# Designing a nanobody against a bacterial nuclear transport factor 2 family protein

Target sequence: MTEPREIATQFFEAFARRDAETMGSLYRDDATFSDPAFPDLDAQGVRDMWSMLLSRSKDLAITFEVLGENGAVVQTRWVARYTFSGTGRKVENIVTSSQTIVGGKIQKQVDAFDFWRWSGQALGLSGKLLGWSGFLRKKVQGVAAKGLATFREKRRQTS

Starting nanobody, numbered sequentially along the chain: EVQLVESGGGTVQPGGSLRLSCEVSGTDLTVLGLGWDRQAPGKQRELVATIAWNGPTAYADSVKGRFAISRDKDKNTVYLEMNNLKPEDTAVYYCDVLSLDEEEGEIFQSWGQGTQVTVSS

Here is the predicted structure of the unmutated complex.
């Protein structure tokens, strides 16, 4: 059986080379995903989300370090550097992923990052002034969900 | 379509005052924040003041105590009261808005065309 940390390593190596198809193939069909912007995605949702992020950003670059495993759960720290397109601001987002590996694939992924820090970087001083609040977080979640829905609709029309 | 209309610029003597206003119109978008930037000739654009939708404000150090940002919640209008103006405040002043478009799934920043403020003796 492939060790859980080997699956996590394959995932983040694929991410670093911008291979969204390999990233998506590492999820089980029953997988779930959450992060501060996308709090509830199913398997196809998370596959599409990674495809969307990589297709929309030409300058997204990541580095990562697998921190360890506890049973089937692998923790990885990774850093995303990119330009937030709506504002043109540079972002350095520090993320911890917890991936639960079942049958050699990802069954559950929970990503955590400091939302307040992210909002100040991506949205400027308005983001810093608002980012501690549940209001901004919920608005960002709504925008993210709509952006993903639009991306999925466009792919169906062009594939 | 977000439209930003600045007004209130002009020429004043050092120590004088001006009040800038900016009306955000043509939109049902959620406004997350309103602010002012400025750009002097040959210099980079810099933040002057920001007010978030729920009231908190922030200022550049160079204008603290002299400038005051405020807004009219009913009209998405933002004001900049500029007091004790100095020659170094001479710049084009740009209104900015941070908008959220729930229908298109976007958060974005927009700027107006600017209004000239000149402080000269």

All structures and binding effects here are computed predictions, not measurements.

## Round 1

Problem: Give me a call on Thr30Glu + Gly105Ala: keep, cut, or indifferent?

Solution: Indifferent; predicted binding is about flat. In CDR1, Glu30 forms a salt bridge with the target's Lys139, where threonine had no steady contact. In CDR3, Ala105 rests against the target's Val143 and Lys146, which glycine only grazed. These contacts bring no clear benefit, so the starting nanobody remains the working design.

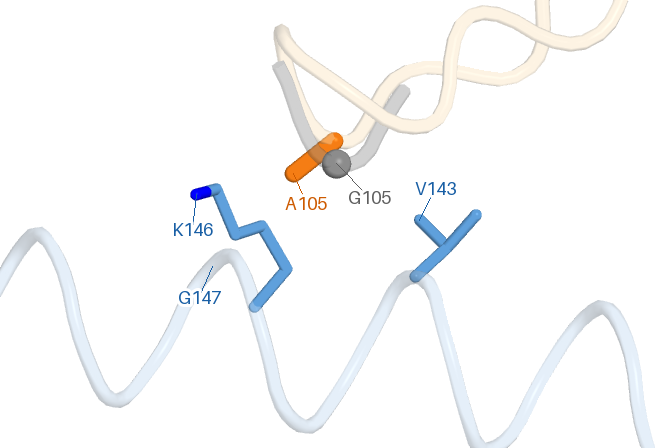
Gly105Ala near the target's Val143, Lys146 and Gly147, with the old residue gray, the new orange and the target blue. Throughout, dashed lines are the polar contacts of just the one model drawn; the description keeps to bonds found in a majority of the models.

## Round 2

Problem: Would Trp53Ile + Asn54Trp + Leu100Trp + Glu104Tyr help or hurt the interaction?

Solution: Hurt badly, the prediction says. No reliable complex emerges, so the set is dropped. Trp53 in CDR2 had covered the target's Leu130 and Phe135, and Leu100 in CDR3 its Lys139 and Val143, while Asn54 and Glu104 were peripheral. The new rings may crowd the interface, but no single substitution can be blamed.

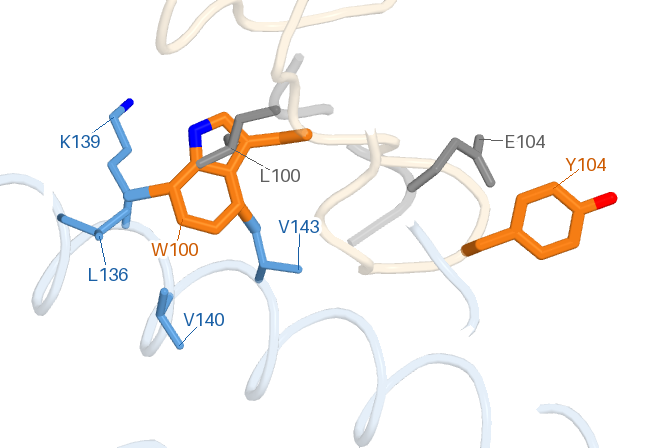
Leu100Trp + Glu104Tyr with the target's Leu136, Lys139, Val140 and Val143.

## Round 3

Problem: Would Thr50Ile + Leu98Phe + Leu100Tyr + Phe108Lys be a gain or a loss for binding?

Solution: A large predicted loss, again without a dependable structure, and the set is discarded. Thr50 had met the target's Leu125 and Phe108 its Gly86 loop, while Leu98 just reached its Leu123. Both failed sets put a ring at binder position 100, hinting at limited room there.

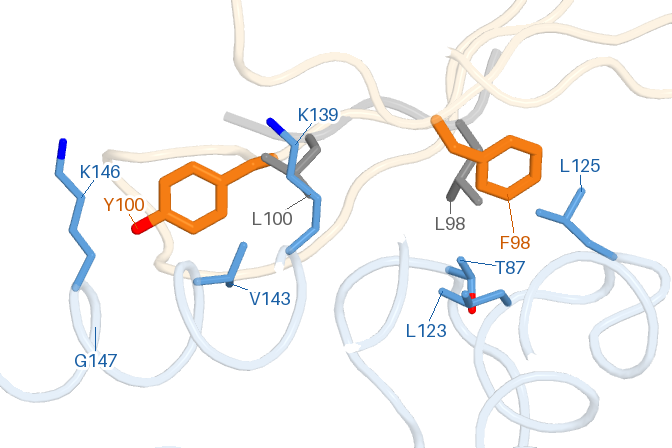
Leu100Tyr + Leu98Phe with the target's Thr87, Leu123, Lys139 and Val143.

## Round 4

Problem: If Thr30Glu + Gly33Ala + Ala52Thr + Glu102His went in, would the complex be more or less stable?

Solution: More stable, as modelled, and this becomes the working design. Glu30 pairs with the target's Lys139, while His102 gives up the bridge Glu102 made to that lysine. Thr52 keeps alanine's contacts with the target's Leu129 and Leu130, and Ala33 only skims its Ser126. The binder's Ala58 and Leu98 settle onto the target's Leu125 and Leu123 respectively, though Trp53 leaves Leu130. Better seating on this greasy helical surface may explain the gain.

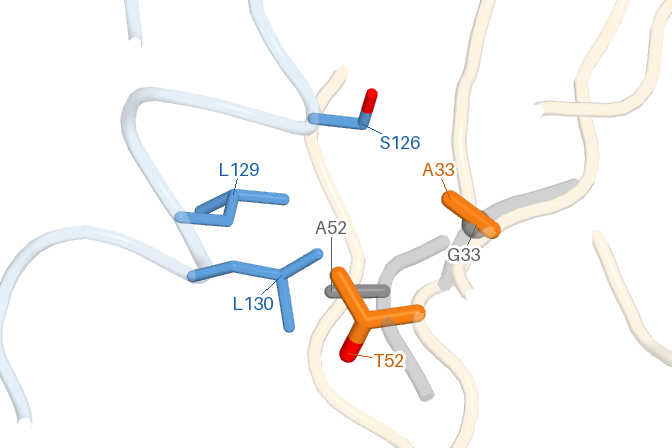
Ala52Thr + Gly33Ala beside the target's Ser126, Leu129 and Leu130.

## Round 5

Problem: What is your call on Glu30Asp + Leu32Arg: keep, cut, or indifferent?

Solution: Cut; predicted binding worsens sharply, with no trustworthy placement. Leu32 had lain against the target's Phe135. Arginine would bring positive charge to that nonpolar spot, near the target's Lys139, which the shorter Asp30 may also struggle to reach.

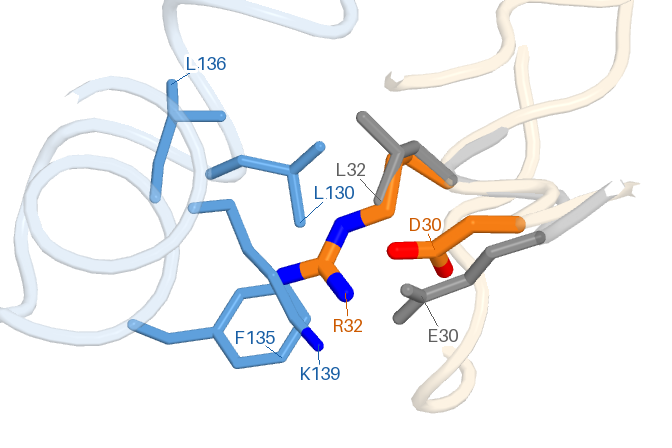
Leu32Arg + Glu30Asp laid onto the earlier design's pose, near the target's Phe135 and Lys139.

## Round 6

Problem: Would Trp53Val + Leu100Ile help or hurt the interaction?

Solution: Help, by prediction, and both join the working design. Val53 keeps tryptophan's contact with the target's Phe135, and Ile100 keeps leucine's with its Lys139 and Val143. The binder's Thr52 now also reaches the target's Ser126. With the partners so similar, the benefit may lie in a snugger fit of these branched side chains.

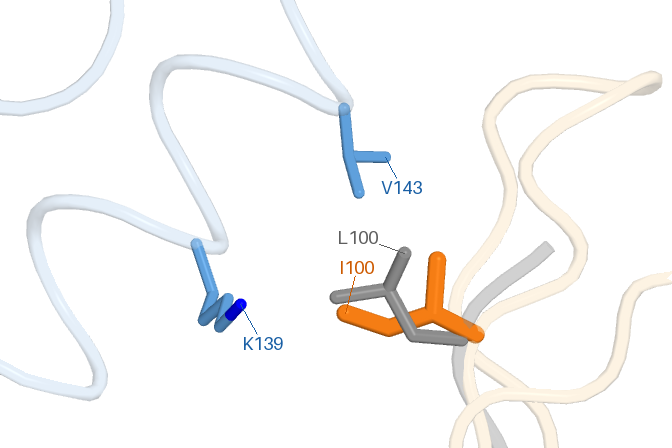
Leu100Ile against the target's Lys139 and Val143.

## Round 7

Problem: Would Glu30Gly + Thr50Ile be a gain or a loss?

Solution: A predicted loss, so neither stays. Gly30 forfeits the salt bridge to the target's Lys139, while Ile50 meets its Leu125 as threonine did. The binder's Leu32, Leu47 and Thr52 lose their contacts with the target's Phe135, Leu125 and Ser126 respectively. A new bridge from Glu104 to the target's Lys154 apparently cannot compensate.

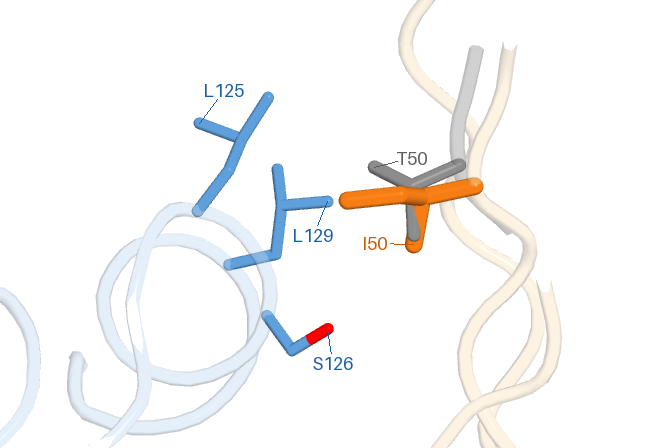
Thr50Ile beside the target's Leu125, Ser126 and Leu129.

## Round 8

Problem: With Thr50Tyr + Asn54Tyr, would the complex be more or less stable?

Solution: Less stable in the model, and the pair is rejected. Tyr50 extends from the target's Leu125 to Ser126, and Tyr54 covers its Leu130 and Phe135, where asparagine only brushed Leu130. The binder's Gln109 hydrogen-bonds to the target's Arg89, but Thr52 loses Ser126. Added contact need not mean better fit: the rings may displace CDR2.

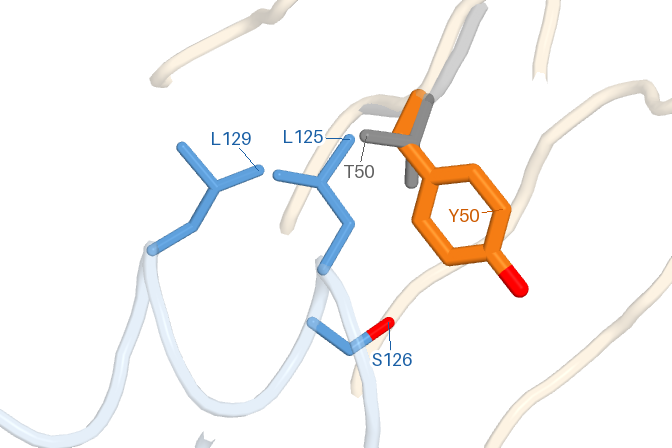
Thr50Tyr beside the target's Leu125, Ser126 and Leu129.

## Round 9

Problem: Give me a call on Leu32Tyr + Thr57Ser: keep, cut, or indifferent?

Solution: Cut; predicted binding is far worse, and no convincing complex forms. Thr57 hardly met the target's Leu129, whereas Leu32 sat on its Phe135. Suspicion therefore falls on Tyr32, whose ring and hydroxyl may not fit there.

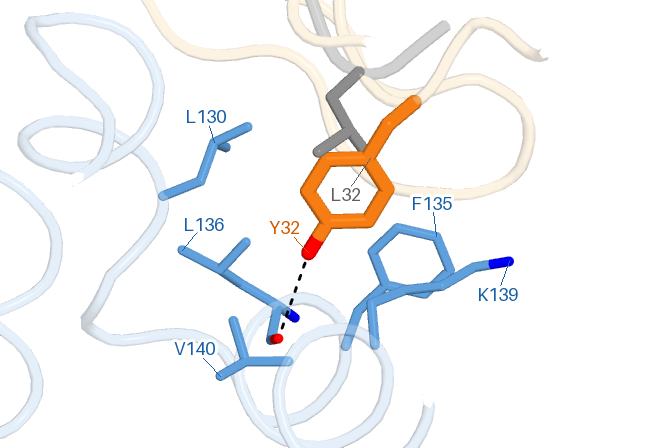
Leu32Tyr among the target's Leu130, Phe135, Leu136 and Lys139.

## Round 10

Problem: Would Glu30Tyr + Gly105Thr help or hurt?

Solution: Neither, really, as computed, so the working design stands. Tyr30 exchanges the salt bridge for packing against the target's Phe135 and Lys139. Thr105 presses on its Lys146 and Gly147, where glycine made little contact, and Thr50 reaches its Ser126. The added packing may offset the lost charge pair.

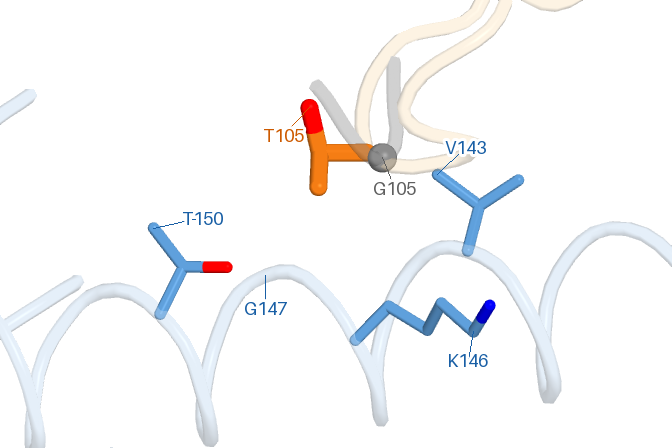
Gly105Thr near the target's Val143, Lys146, Gly147 and Thr150.

## Round 11

Problem: Would Pro56Arg + Glu103Gln be a gain or a loss?

Solution: Neither one is predicted, and the pair is left out. Arg56 lies along the target's Leu129 and hydrogen-bonds to its backbone, where proline made glancing contact. Gln103, like glutamate, only skirts the target's Lys146. A hydrogen bond at the rim may earn little because water competes for it.

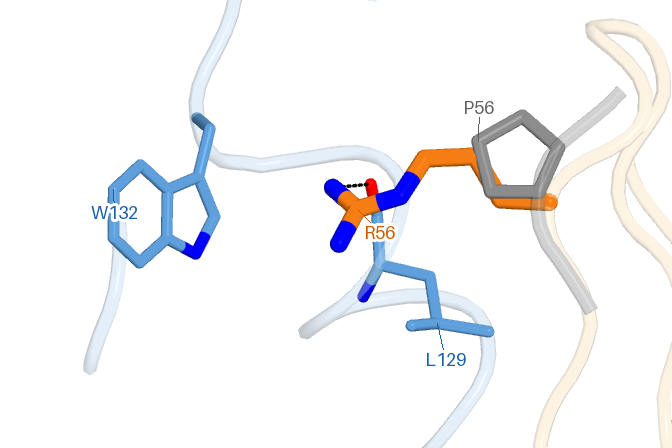
Pro56Arg near the target's Leu129 and Trp132.

## Round 12

Problem: If Glu30Thr + Val31Leu went in, would the complex be more or less stable?

Solution: Less stable, by prediction, so both are dropped. Thr30 scarcely reaches the target's Lys139, and neither residue at binder position 31 holds a steady contact. As in round 7, Leu32 leaves the target's Phe135 while Glu104 pairs with its Lys154. A long side chain at position 30 may help hold CDR1 in place.

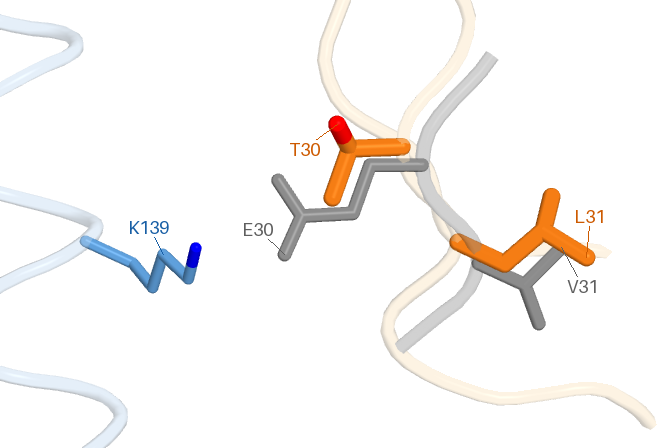
Glu30Thr + Val31Leu near the target's Lys139.

## Round 13

Problem: Your call on Leu32Met + Leu98Phe: keep, cut, or indifferent?

Solution: Cut; predicted binding falls steeply. Met32 spreads from the target's Phe135 to Leu130 and Lys139, and Phe98 from its Leu123 to Leu130. The binder's Thr50 gains a hydrogen bond to the target's Ser126 as Thr52 loses touch with it. These contacts do not explain the decline, though crowding around the target's Leu130 is possible.

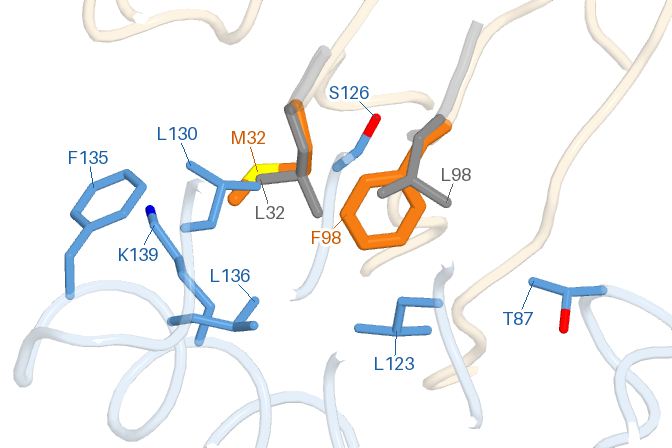
Leu32Met + Leu98Phe with the target's Leu123, Leu130, Phe135 and Lys139.

## Round 14

Problem: Would Leu98Val + Ile100Leu help or hurt?

Solution: Hurt considerably, in the model, and neither is kept. The shorter Val98 no longer reaches the target's Leu123, while Leu100 retains isoleucine's partners. The binder's Ile107 picks up the target's Phe84, but Leu32 and Thr52 lose its Phe135 and Ser126. Leu100 was tolerated earlier, so a gap at position 98 is the likelier cause.

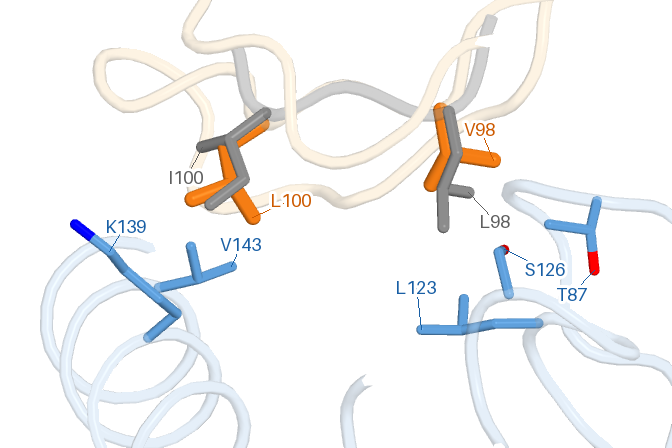
Ile100Leu + Leu98Val with the target's Leu123, Ser126, Lys139 and Val143.

## Round 15

Problem: Would Leu32Phe + Pro56Val be a gain or a loss?

Solution: A large predicted loss, so the working design is unchanged. Phe32 keeps the target's Phe135 and adds Lys139, while Val56 grazes its Leu130 instead of Leu129. The binder's Thr52 loses the target's Ser126 and Leu129, and Ala58 its Leu125, despite new polar contacts from Glu103 and Glu104. Either the ring or the loss of rigid proline could be unseating CDR2.

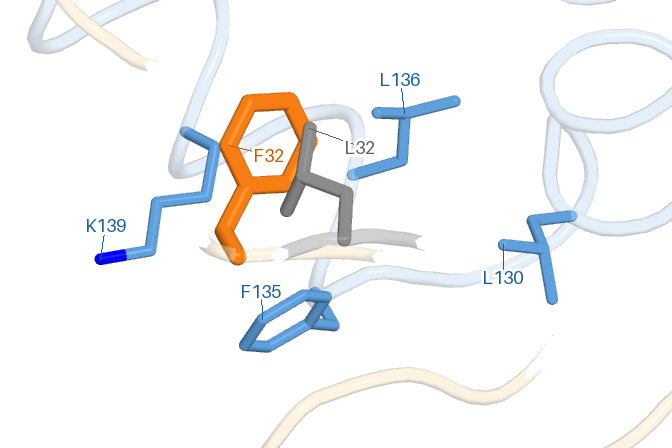
Leu32Phe among the target's Leu130, Phe135, Leu136 and Lys139.

## Round 16

Problem: With Asn54Thr + Gln109Arg, would the complex be more or less stable?

Solution: More stable, as modelled, and both are kept. Thr54 nestles against the target's Leu130 and Phe135, reaching the same partners as Tyr54 with less bulk. Arg109 preserves the backbone hydrogen bond to the target's Gly86 and trades packing on its Thr87 for hydrogen bonds to its Ser126 and Leu123 backbone. Either substitution, or both, may supply the gain.

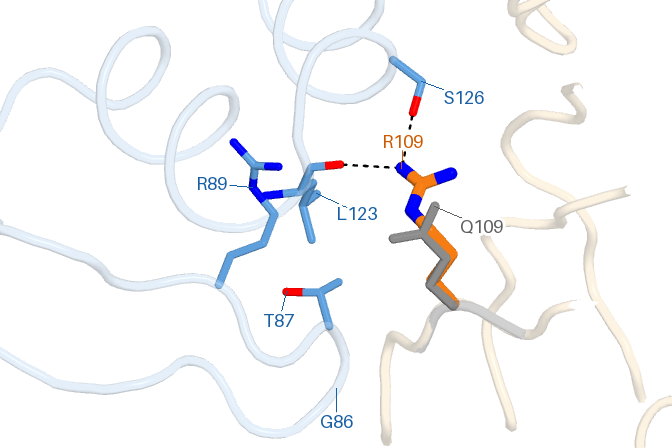
Gln109Arg with the target's Gly86, Thr87, Arg89, Leu123 and Ser126.

## What this target wants

The best design combines the substitutions of rounds 4, 6 and 16, and is predicted to bind far better than the starting nanobody.

Final sequence: EVQLVESGGGTVQPGGSLRLSCEVSGTDLEVLALGWDRQAPGKQRELVATITVTGPTAYADSVKGRFAISRDKDKNTVYLEMNNLKPEDTAVYYCDVLSIDHEEGEIFRSWGQGTQVTVSS

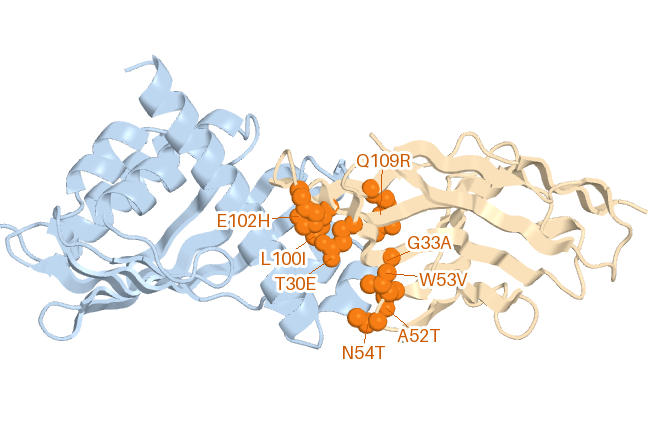
The final complex, with the target pale blue, the binder pale orange and the changed side chains as orange spheres.

The predictions favor compact, largely nonpolar side chains against the target's helices. The binder's Leu32, Val53 and Thr54 meet the target's Phe135. Leu47, Thr50, Thr52, Pro56 and Ala58 cover the stretch from the target's Leu125 to Leu130. Leu98 reaches the target's Leu123, and Ile100 and Ile107 share its Val143.

Polar contacts complete the favored interface. Binder position 30 suits a long side chain beside the target's Lys139, with glutamate retained and tyrosine apparently tolerated. Arg109 links the target's Gly86 loop to its Leu123 and Ser126, while Phe108 rests on that loop.

The predictions discourage replacing the binder's Leu32 or Leu98, enlarging Thr50, shortening Glu30, or placing aromatic rings at 54 or 100. Substitutions always came in groups, so these individual preferences remain inferences. Throughout, the models seem to reward a well-seated hydrophobic patch more than extra contacts at the rim.